# Mutating a minibinder against a DUF218 domain-containing protein

Our target was a DUF218 domain-containing protein from Pseudoalteromonas phenolica.

Target sequence: MSKAIVLLGGPNNAQGELSEIVKSRCQTTFEYHLNYPELKILCTGGFGAHFNVTEHAHADYVKAYLKVLGVPHTQFLPIAESRFTLEDALLTQPTLKQAAISEIVLITSSFHMKRAKYIFNRLCPELLLKCVEAPTPVCEHELEKLLAHEIRALQREAENIDMLLADIGTKAQ

Starting minibinder: MSKEEKRRDYLKEQLKKATNLEEARKILDALFELDEKFGVLTNRDFAEVMAIYSKVIEKEANQ

Predicted structure:
């Protein structure tokens, strides 16, 4: 198995209910998996005061939703309990490495894909990435807020990743 | 150096000593909580902390 789907999570409410943004990611993942049923799915998302305050990992709610849509329980790789996008890239690496995965289908919302792709390319340079965007089902005003946040986050994260890679002794190649 | 900055530096040193992912995540949670309350992590601090964390993750993955 050299290829898998990586589905990026988002915040859930205090009742463990997925947002419409995350449900859109799940629907896109389900439809992609229908066409490529041999690919297993790695769901991300753990716990955090601004992410998930429930007793179950966000990724476990995502898996439950995908199972309801019709994804067999055998199709899931171990979850990554990440709290933010940089951690998504770091915490998926153990699972991907153990499963000998060299290529991923990265699934996230259209508003977030640029930043997610950048982070995975920089932190996981040995992975081949295929990016599959989910629709972002929000009004234009909310979308503008999401995009503004993405721009600020990417600028800060690009600087942080440069310093991070220098600290661990990895040369850019 | 403020009390909060000293606490930050203490937690950064404890993170360097962490031997497993569970321990490292607890220390990282404390660092992020401190930063949320007092804004004590510079971008350089964040990068250093994440570099240490990345090495712990990599070590656990190879076991």
């Amino acid at each position: 198995m050299s290829k898998a789907i990586v589905l990026l999570g988002g915040p859930n409410n205090a009742q463990g209910e997925l947002s419409e943004i995350v449900k859109s990611r799940c629907q896109t993942t389900f439809e992609y998996h229908l066409n490529y049923p041999e690919l297993k799915i790695l769901c991300t998302g753990g716990f955090g005061a601004h992410f998930n305050v429930t007793e179950h990992a966000h990724a476990d709610y995502v898996k439950a939703y995908l199972k309801v849509l019709g994804v067999p329980h055998t199709q899931f790789l171990p979850i990554a309990e990440s709290r933010f996008t940089l951690e998504d890239a770091l915490l998926t690496q153990p699972t991907l490495k153990q499963a000998a995965i060299s290529e991923i289908v990265l699934i996230t919302s259209s508003f977030h894909m640029k930043r997610a792709k950048y982070i995975f390319n920089r932190l996981c340079p040995e992975l081949l990435l295929k990016c599959v965007e989910a629709p972002t089902p929000v009004c234009e005003h909310e979308l503008e807020k999401l995009l503004a946040h993405e721009i600020r986050a990417l600028q800060r994260e690009a600087e942080n990743i440069d310093m991070l890679l220098a600290d661990i002794g990895t040369k850019a190649q | 150096m403020s009390k909060e900055e000293k606490r930050r530096d203490y937690l950064k040193e404890q993170l360097k000593k962490a031997t497993n992912l569970e321990e490292a995540r607890k220390i990282l949670d404390a660092l992020f909580e401190l930063d949320e309350k007092f804004g004590v992590l510079t971008n350089r601090d964040f990068a250093e902390v994440m570099a240490i964390y990345s090495k712990v993750i990599e070590k656990e993955a190879n076991q």

Every structure and binding outcome here came from computational prediction, and none was measured.

## Step 1: L28→Y + M50→L

We began with binder L28, on helix 2, which grazed target R83, and M50, on helix 3, which rested against target F84. Compared with the reference, our best design so far, predicted binding was judged far worse. No reliable binding arrangement emerged. Tyrosine may have been too bulky, or branched leucine a poor substitute for flexible methionine.

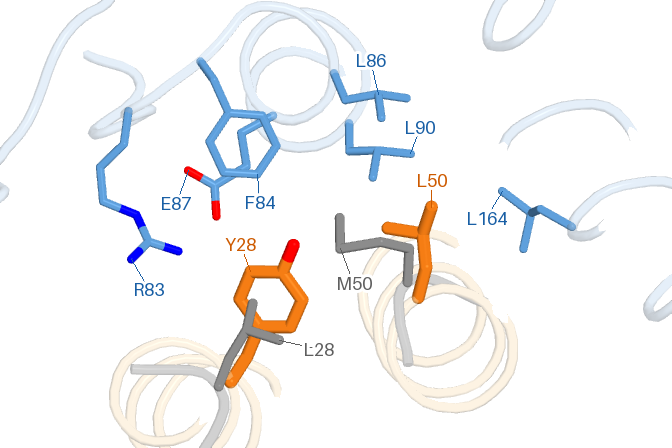
L28→Y + M50→L near target R83 and F84, with old side chains gray, new ones orange and target residues blue. In every panel, a dashed line is a polar contact in that particular model; the text follows the consensus of the predictions, so the two can differ.

## Step 2: S54→H

Binder S54, on helix 3, sat against target L90. The histidine variant was predicted to associate less readily than the reference. Its placement was uncertain, perhaps because a ring could not fit where the small serine had been.

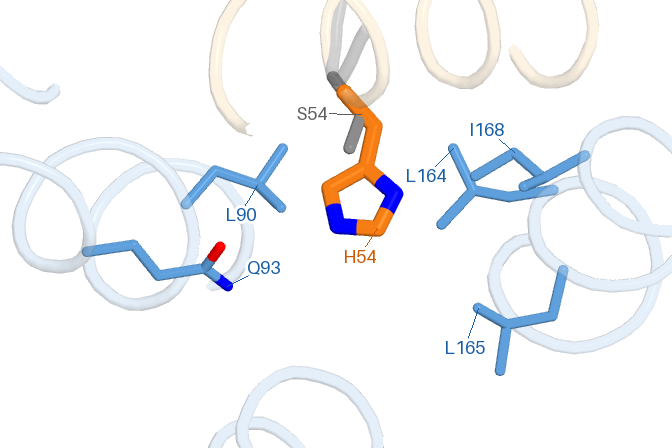
S54→H near target L90, Q93 and I168.

## Step 3: E48→V + A61→I

On the same helix, binder E48 brushed target D167, and A61 lay against target P94. With both mutations, the binder was expected to bind far less strongly. It found no dependable position. Isoleucine might have crowded the proline, although neither mutation was tested alone.

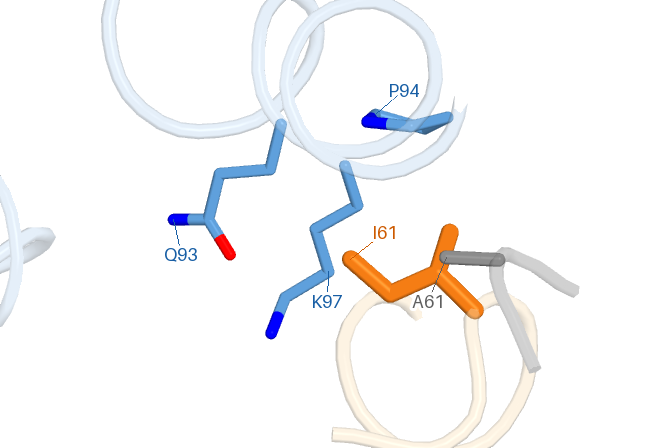
A61→I near target Q93, P94 and K97.

## Step 4: Y53→L

Binder Y53, on helix 3, both leaned on target E87 and hydrogen-bonded to it. Against the reference, the leucine variant's predicted binding was judged far worse. The complex could not be modelled with confidence. Leucine has neither the hydroxyl nor the ring, so it probably could not partner that glutamate.

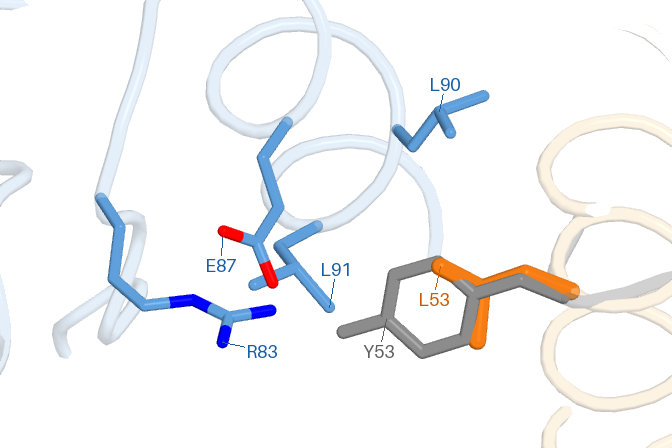
Y53→L, laid onto the earlier design's pose, near target E87, L90 and L91.

## Step 5: E36→D

On helix 2, binder E36 hydrogen-bonded to target H50. The aspartate variant was predicted to associate about as readily as the reference, so E36 stayed. The shorter acid only skimmed target A49 and H50, suggesting that the hydrogen bond had contributed little here.

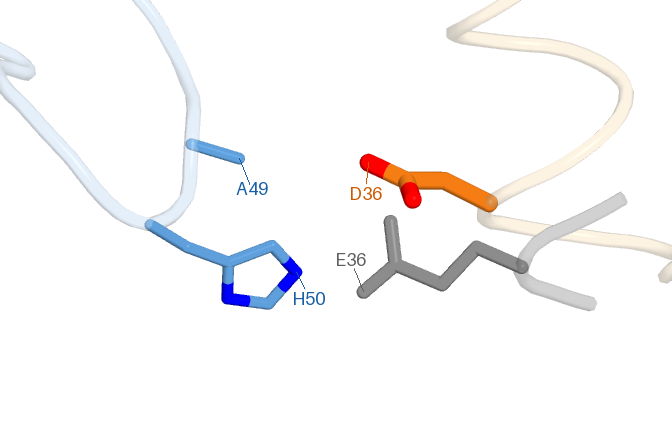
E36→D near target A49 and H50.

## Step 6: N43→Y

Binder N43, on helix 3, rested against target N160. Given a tyrosine there, the binder was expected to bind less strongly. No clear interface appeared, and a large aromatic ring may have suited this largely polar patch poorly.

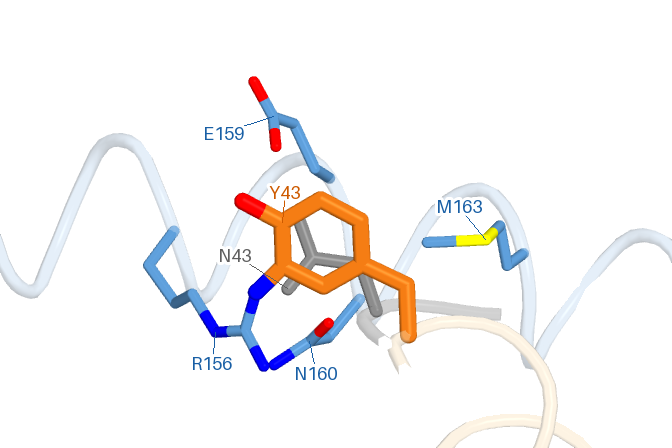
N43→Y near target R156, E159, N160 and M163.

## Step 7: D29→N + Y53→L

Binder D29, on helix 2, formed a salt bridge with target R83, while Y53 held target E87. The double mutant's predicted binding was judged far worse than the reference's, and its contacts were unresolved. Since Y53→L alone had already produced a large drop, we could not tell what neutralizing D29 cost.

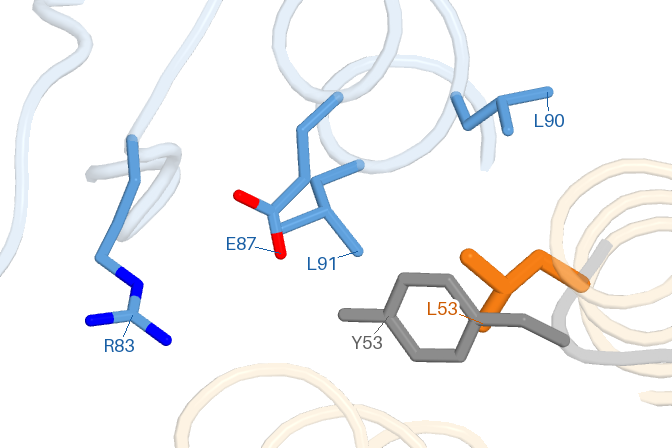
Y53→L near target R83, E87, L90 and L91.

## Step 8: R25→K + N43→D

Binder R25, on helix 2, hydrogen-bonded to the backbone of target E81 and paired with target E87, but also lay near the positive target R83. Binder N43 still touched target N160. This variant was predicted to associate more readily, and it became the reference.

K25 kept the backbone bond but left both the salt bridge and the like-charge contact behind. D43 gained a salt bridge with target R156, despite the negative target E159 nearby. Elsewhere, binder F32 lost its packing against target R83. The new charge pair, reduced repulsion at position 25, or both could have explained the gain.

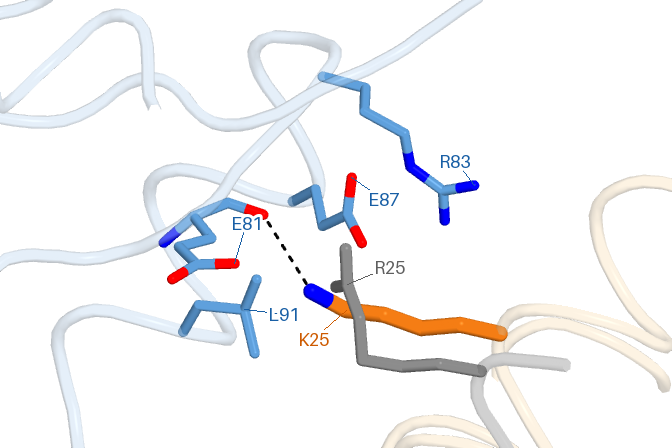
R25→K near target E81, R83 and E87.

## Step 9: Y53→L

In the new reference, binder Y53 retained its packing and hydrogen bond with target E87. With leucine there, the binder was expected to bind far less strongly. Again no trustworthy arrangement emerged, so the mutations we had carried forward apparently did not make tyrosine dispensable.

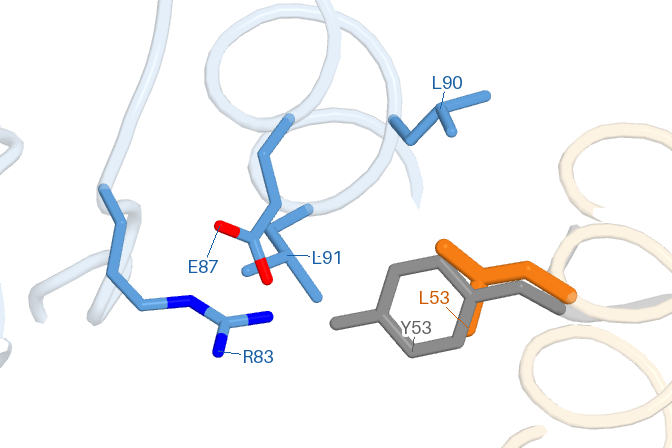
Y53→L, superimposed on the earlier design's pose, near target R83 and E87.

## Step 10: D29→W + A51→Y

Binder D29 paired with target R83, and A51, on helix 3, lightly touched target L164, D167 and I168. Set against the reference, this variant's predicted binding was judged far worse. It could not be placed reliably. Losing the salt bridge, or forcing either large ring into the interface, might have been responsible.

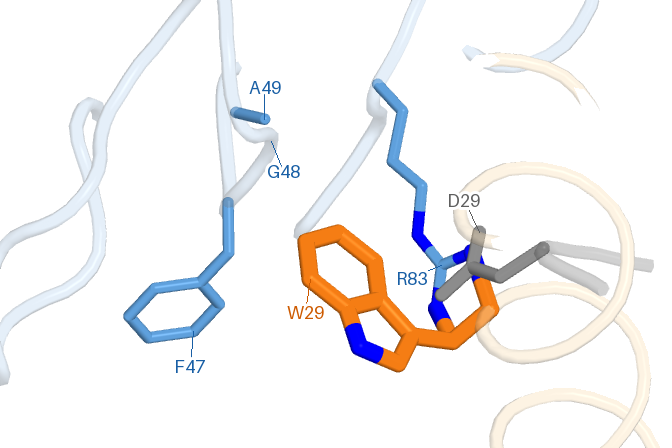
D29→W near target F47, G48, A49 and R83.

## Step 11: A47→V + K59→R

On helix 3, binder A47 sat against target M163, whereas K59 had no lasting target contact. The variant was predicted to associate more readily than the reference, and both mutations were carried forward.

V47 reached target N160, M163 and L164, and binder F32 regained its packing against target R83. R59 still had no steady partner. Valine filling out a mostly hydrophobic patch seemed the likelier explanation, though it was never tested alone.

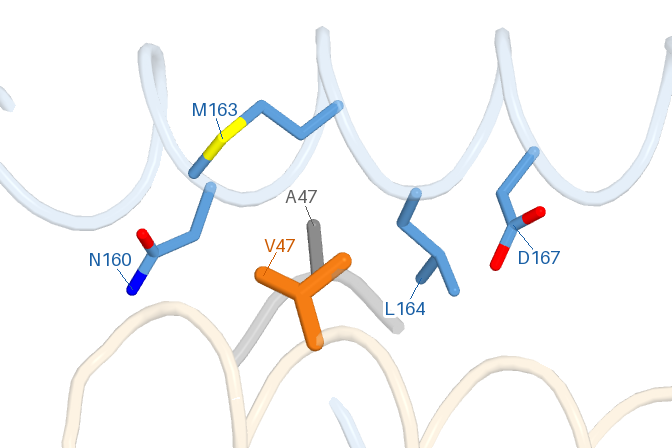
A47→V near target N160, M163 and L164.

## Step 12: F46→Q

Next door, binder F46 lay against target F84. With glutamine in its place, the binder was expected to bind far less strongly. Its position on the target became uncertain, probably because a polar amide could not replace the packing between aromatic rings.

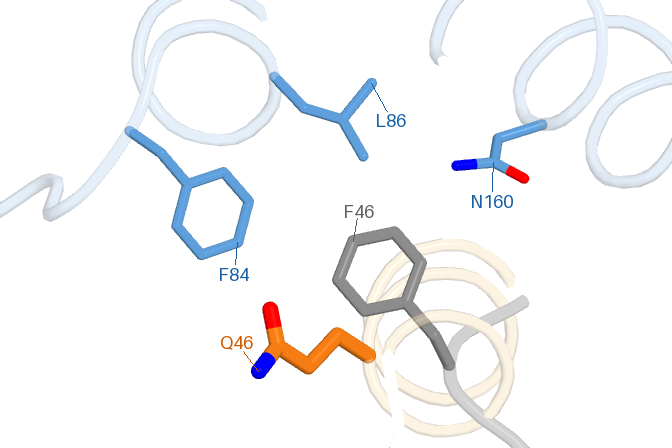
F46→Q near target F84, L86 and N160.

## Step 13: E33→D

Binder E33, on helix 2, made no consistent contact with the target. The aspartate variant's predicted binding was judged far better, and it became the reference.

D33 formed a salt bridge with target R83. Binder E36 also gained one with that arginine, plus a hydrogen bond to the backbone of target A49, and binder F46 reached target L86. Removing a single methylene apparently positioned the charge better and let the surrounding interface settle.

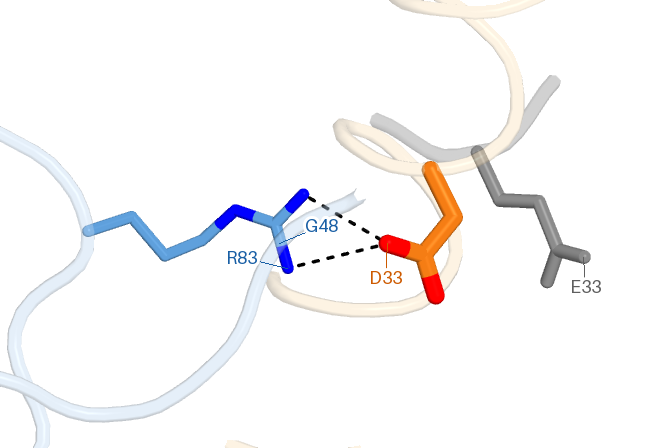
E33→D near target G48 and R83.

## Step 14: I57→F + E58→L

On helix 3, binder I57 nestled among target L90, L91 and P94, while E58 had no regular target partner. With these mutations, the binder was expected to bind far less strongly than the reference. No convincing complex formed in the model. Phenylalanine may have overfilled the site, although replacing a charge with leucine could also have mattered.

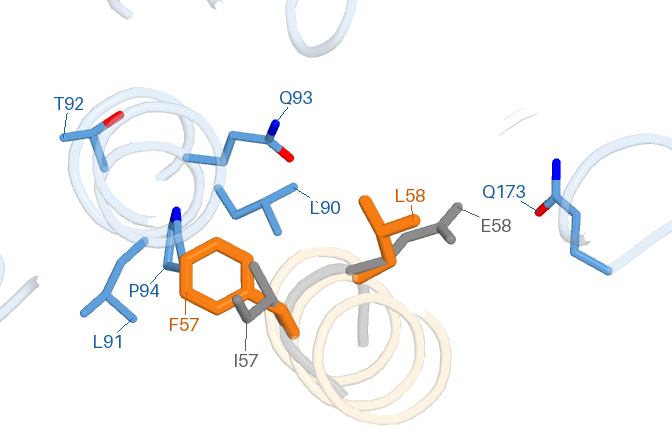
I57→F + E58→L, laid onto the earlier design's pose, near target L90, L91 and P94.

## Step 15: A51→S

By now, binder A51 only grazed target L164. The serine variant was predicted to associate about as readily as the reference, so alanine stayed. S51 touched and hydrogen-bonded to target D167, and binder K55 no longer sat near the like-charged target K171. These contacts looked helpful and did not explain the unchanged outcome.

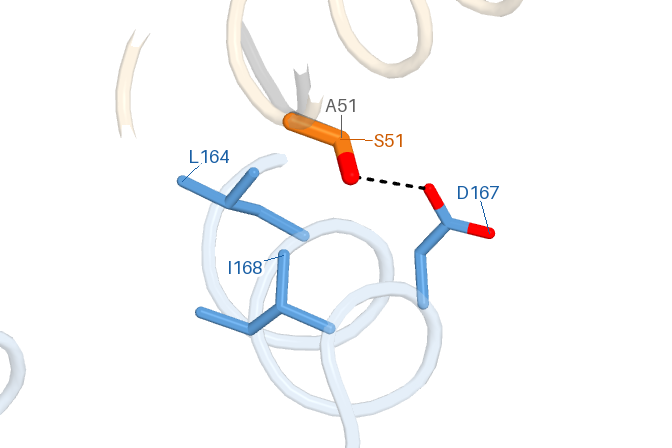
A51→S near target L164, D167 and I168.

## Step 16: K25→R + Y53→N

Binder K25 lay against target E81, bonded to its backbone and by now also paired with target E87, the partner of binder Y53. Against the reference, this variant's predicted binding was judged far worse. Its interface was unresolved. As with leucine, losing tyrosine's reach and ring was the likely cause, though the restored arginine may have contributed.

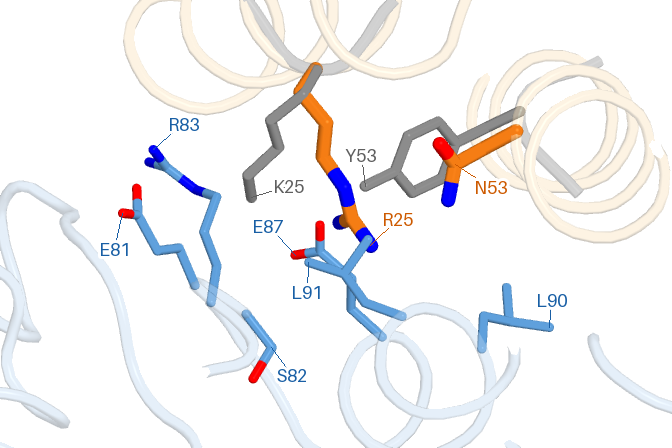
K25→R + Y53→N, laid onto the earlier design's pose, near target E81, R83 and E87.

## The final design: R25→K + E33→D + N43→D + A47→V + K59→R

The best design came from step 13 and was predicted to bind far better than the start, with a confidently modelled interface.

Final sequence: MSKEEKRRDYLKEQLKKATNLEEAKKILDALFDLDEKFGVLTDRDFVEVMAIYSKVIEREANQ

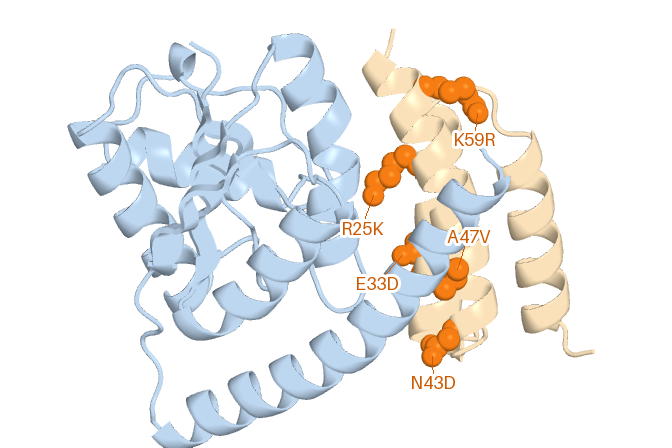
The whole final complex, with the target pale blue, the binder pale orange and side chains that differ from the start as orange spheres.

So what did this target want? On binder helix 2, the predictions favored acids around target R83, namely D29, E36 and the short D33. Beside them, binder F32 covered target R83 and F84, and K25 met target E81 and E87.

On helix 3, they favored hydrophobic F46, V47 and M50 across target F84, L86, M163 and L164, a tyrosine at 53 for target E87, and I57 against target L90, L91 and P94. Binder D43 supplied an acid for target R156, although it, K25 and V47 were each supported only by paired mutations.

The predictions disfavored making binder F46 polar or replacing Y53. They also went against bulky rings at binder positions 43 and 54 and, less certainly because those mutations came in pairs, larger side chains at 28, 29, 51, 57 and 61.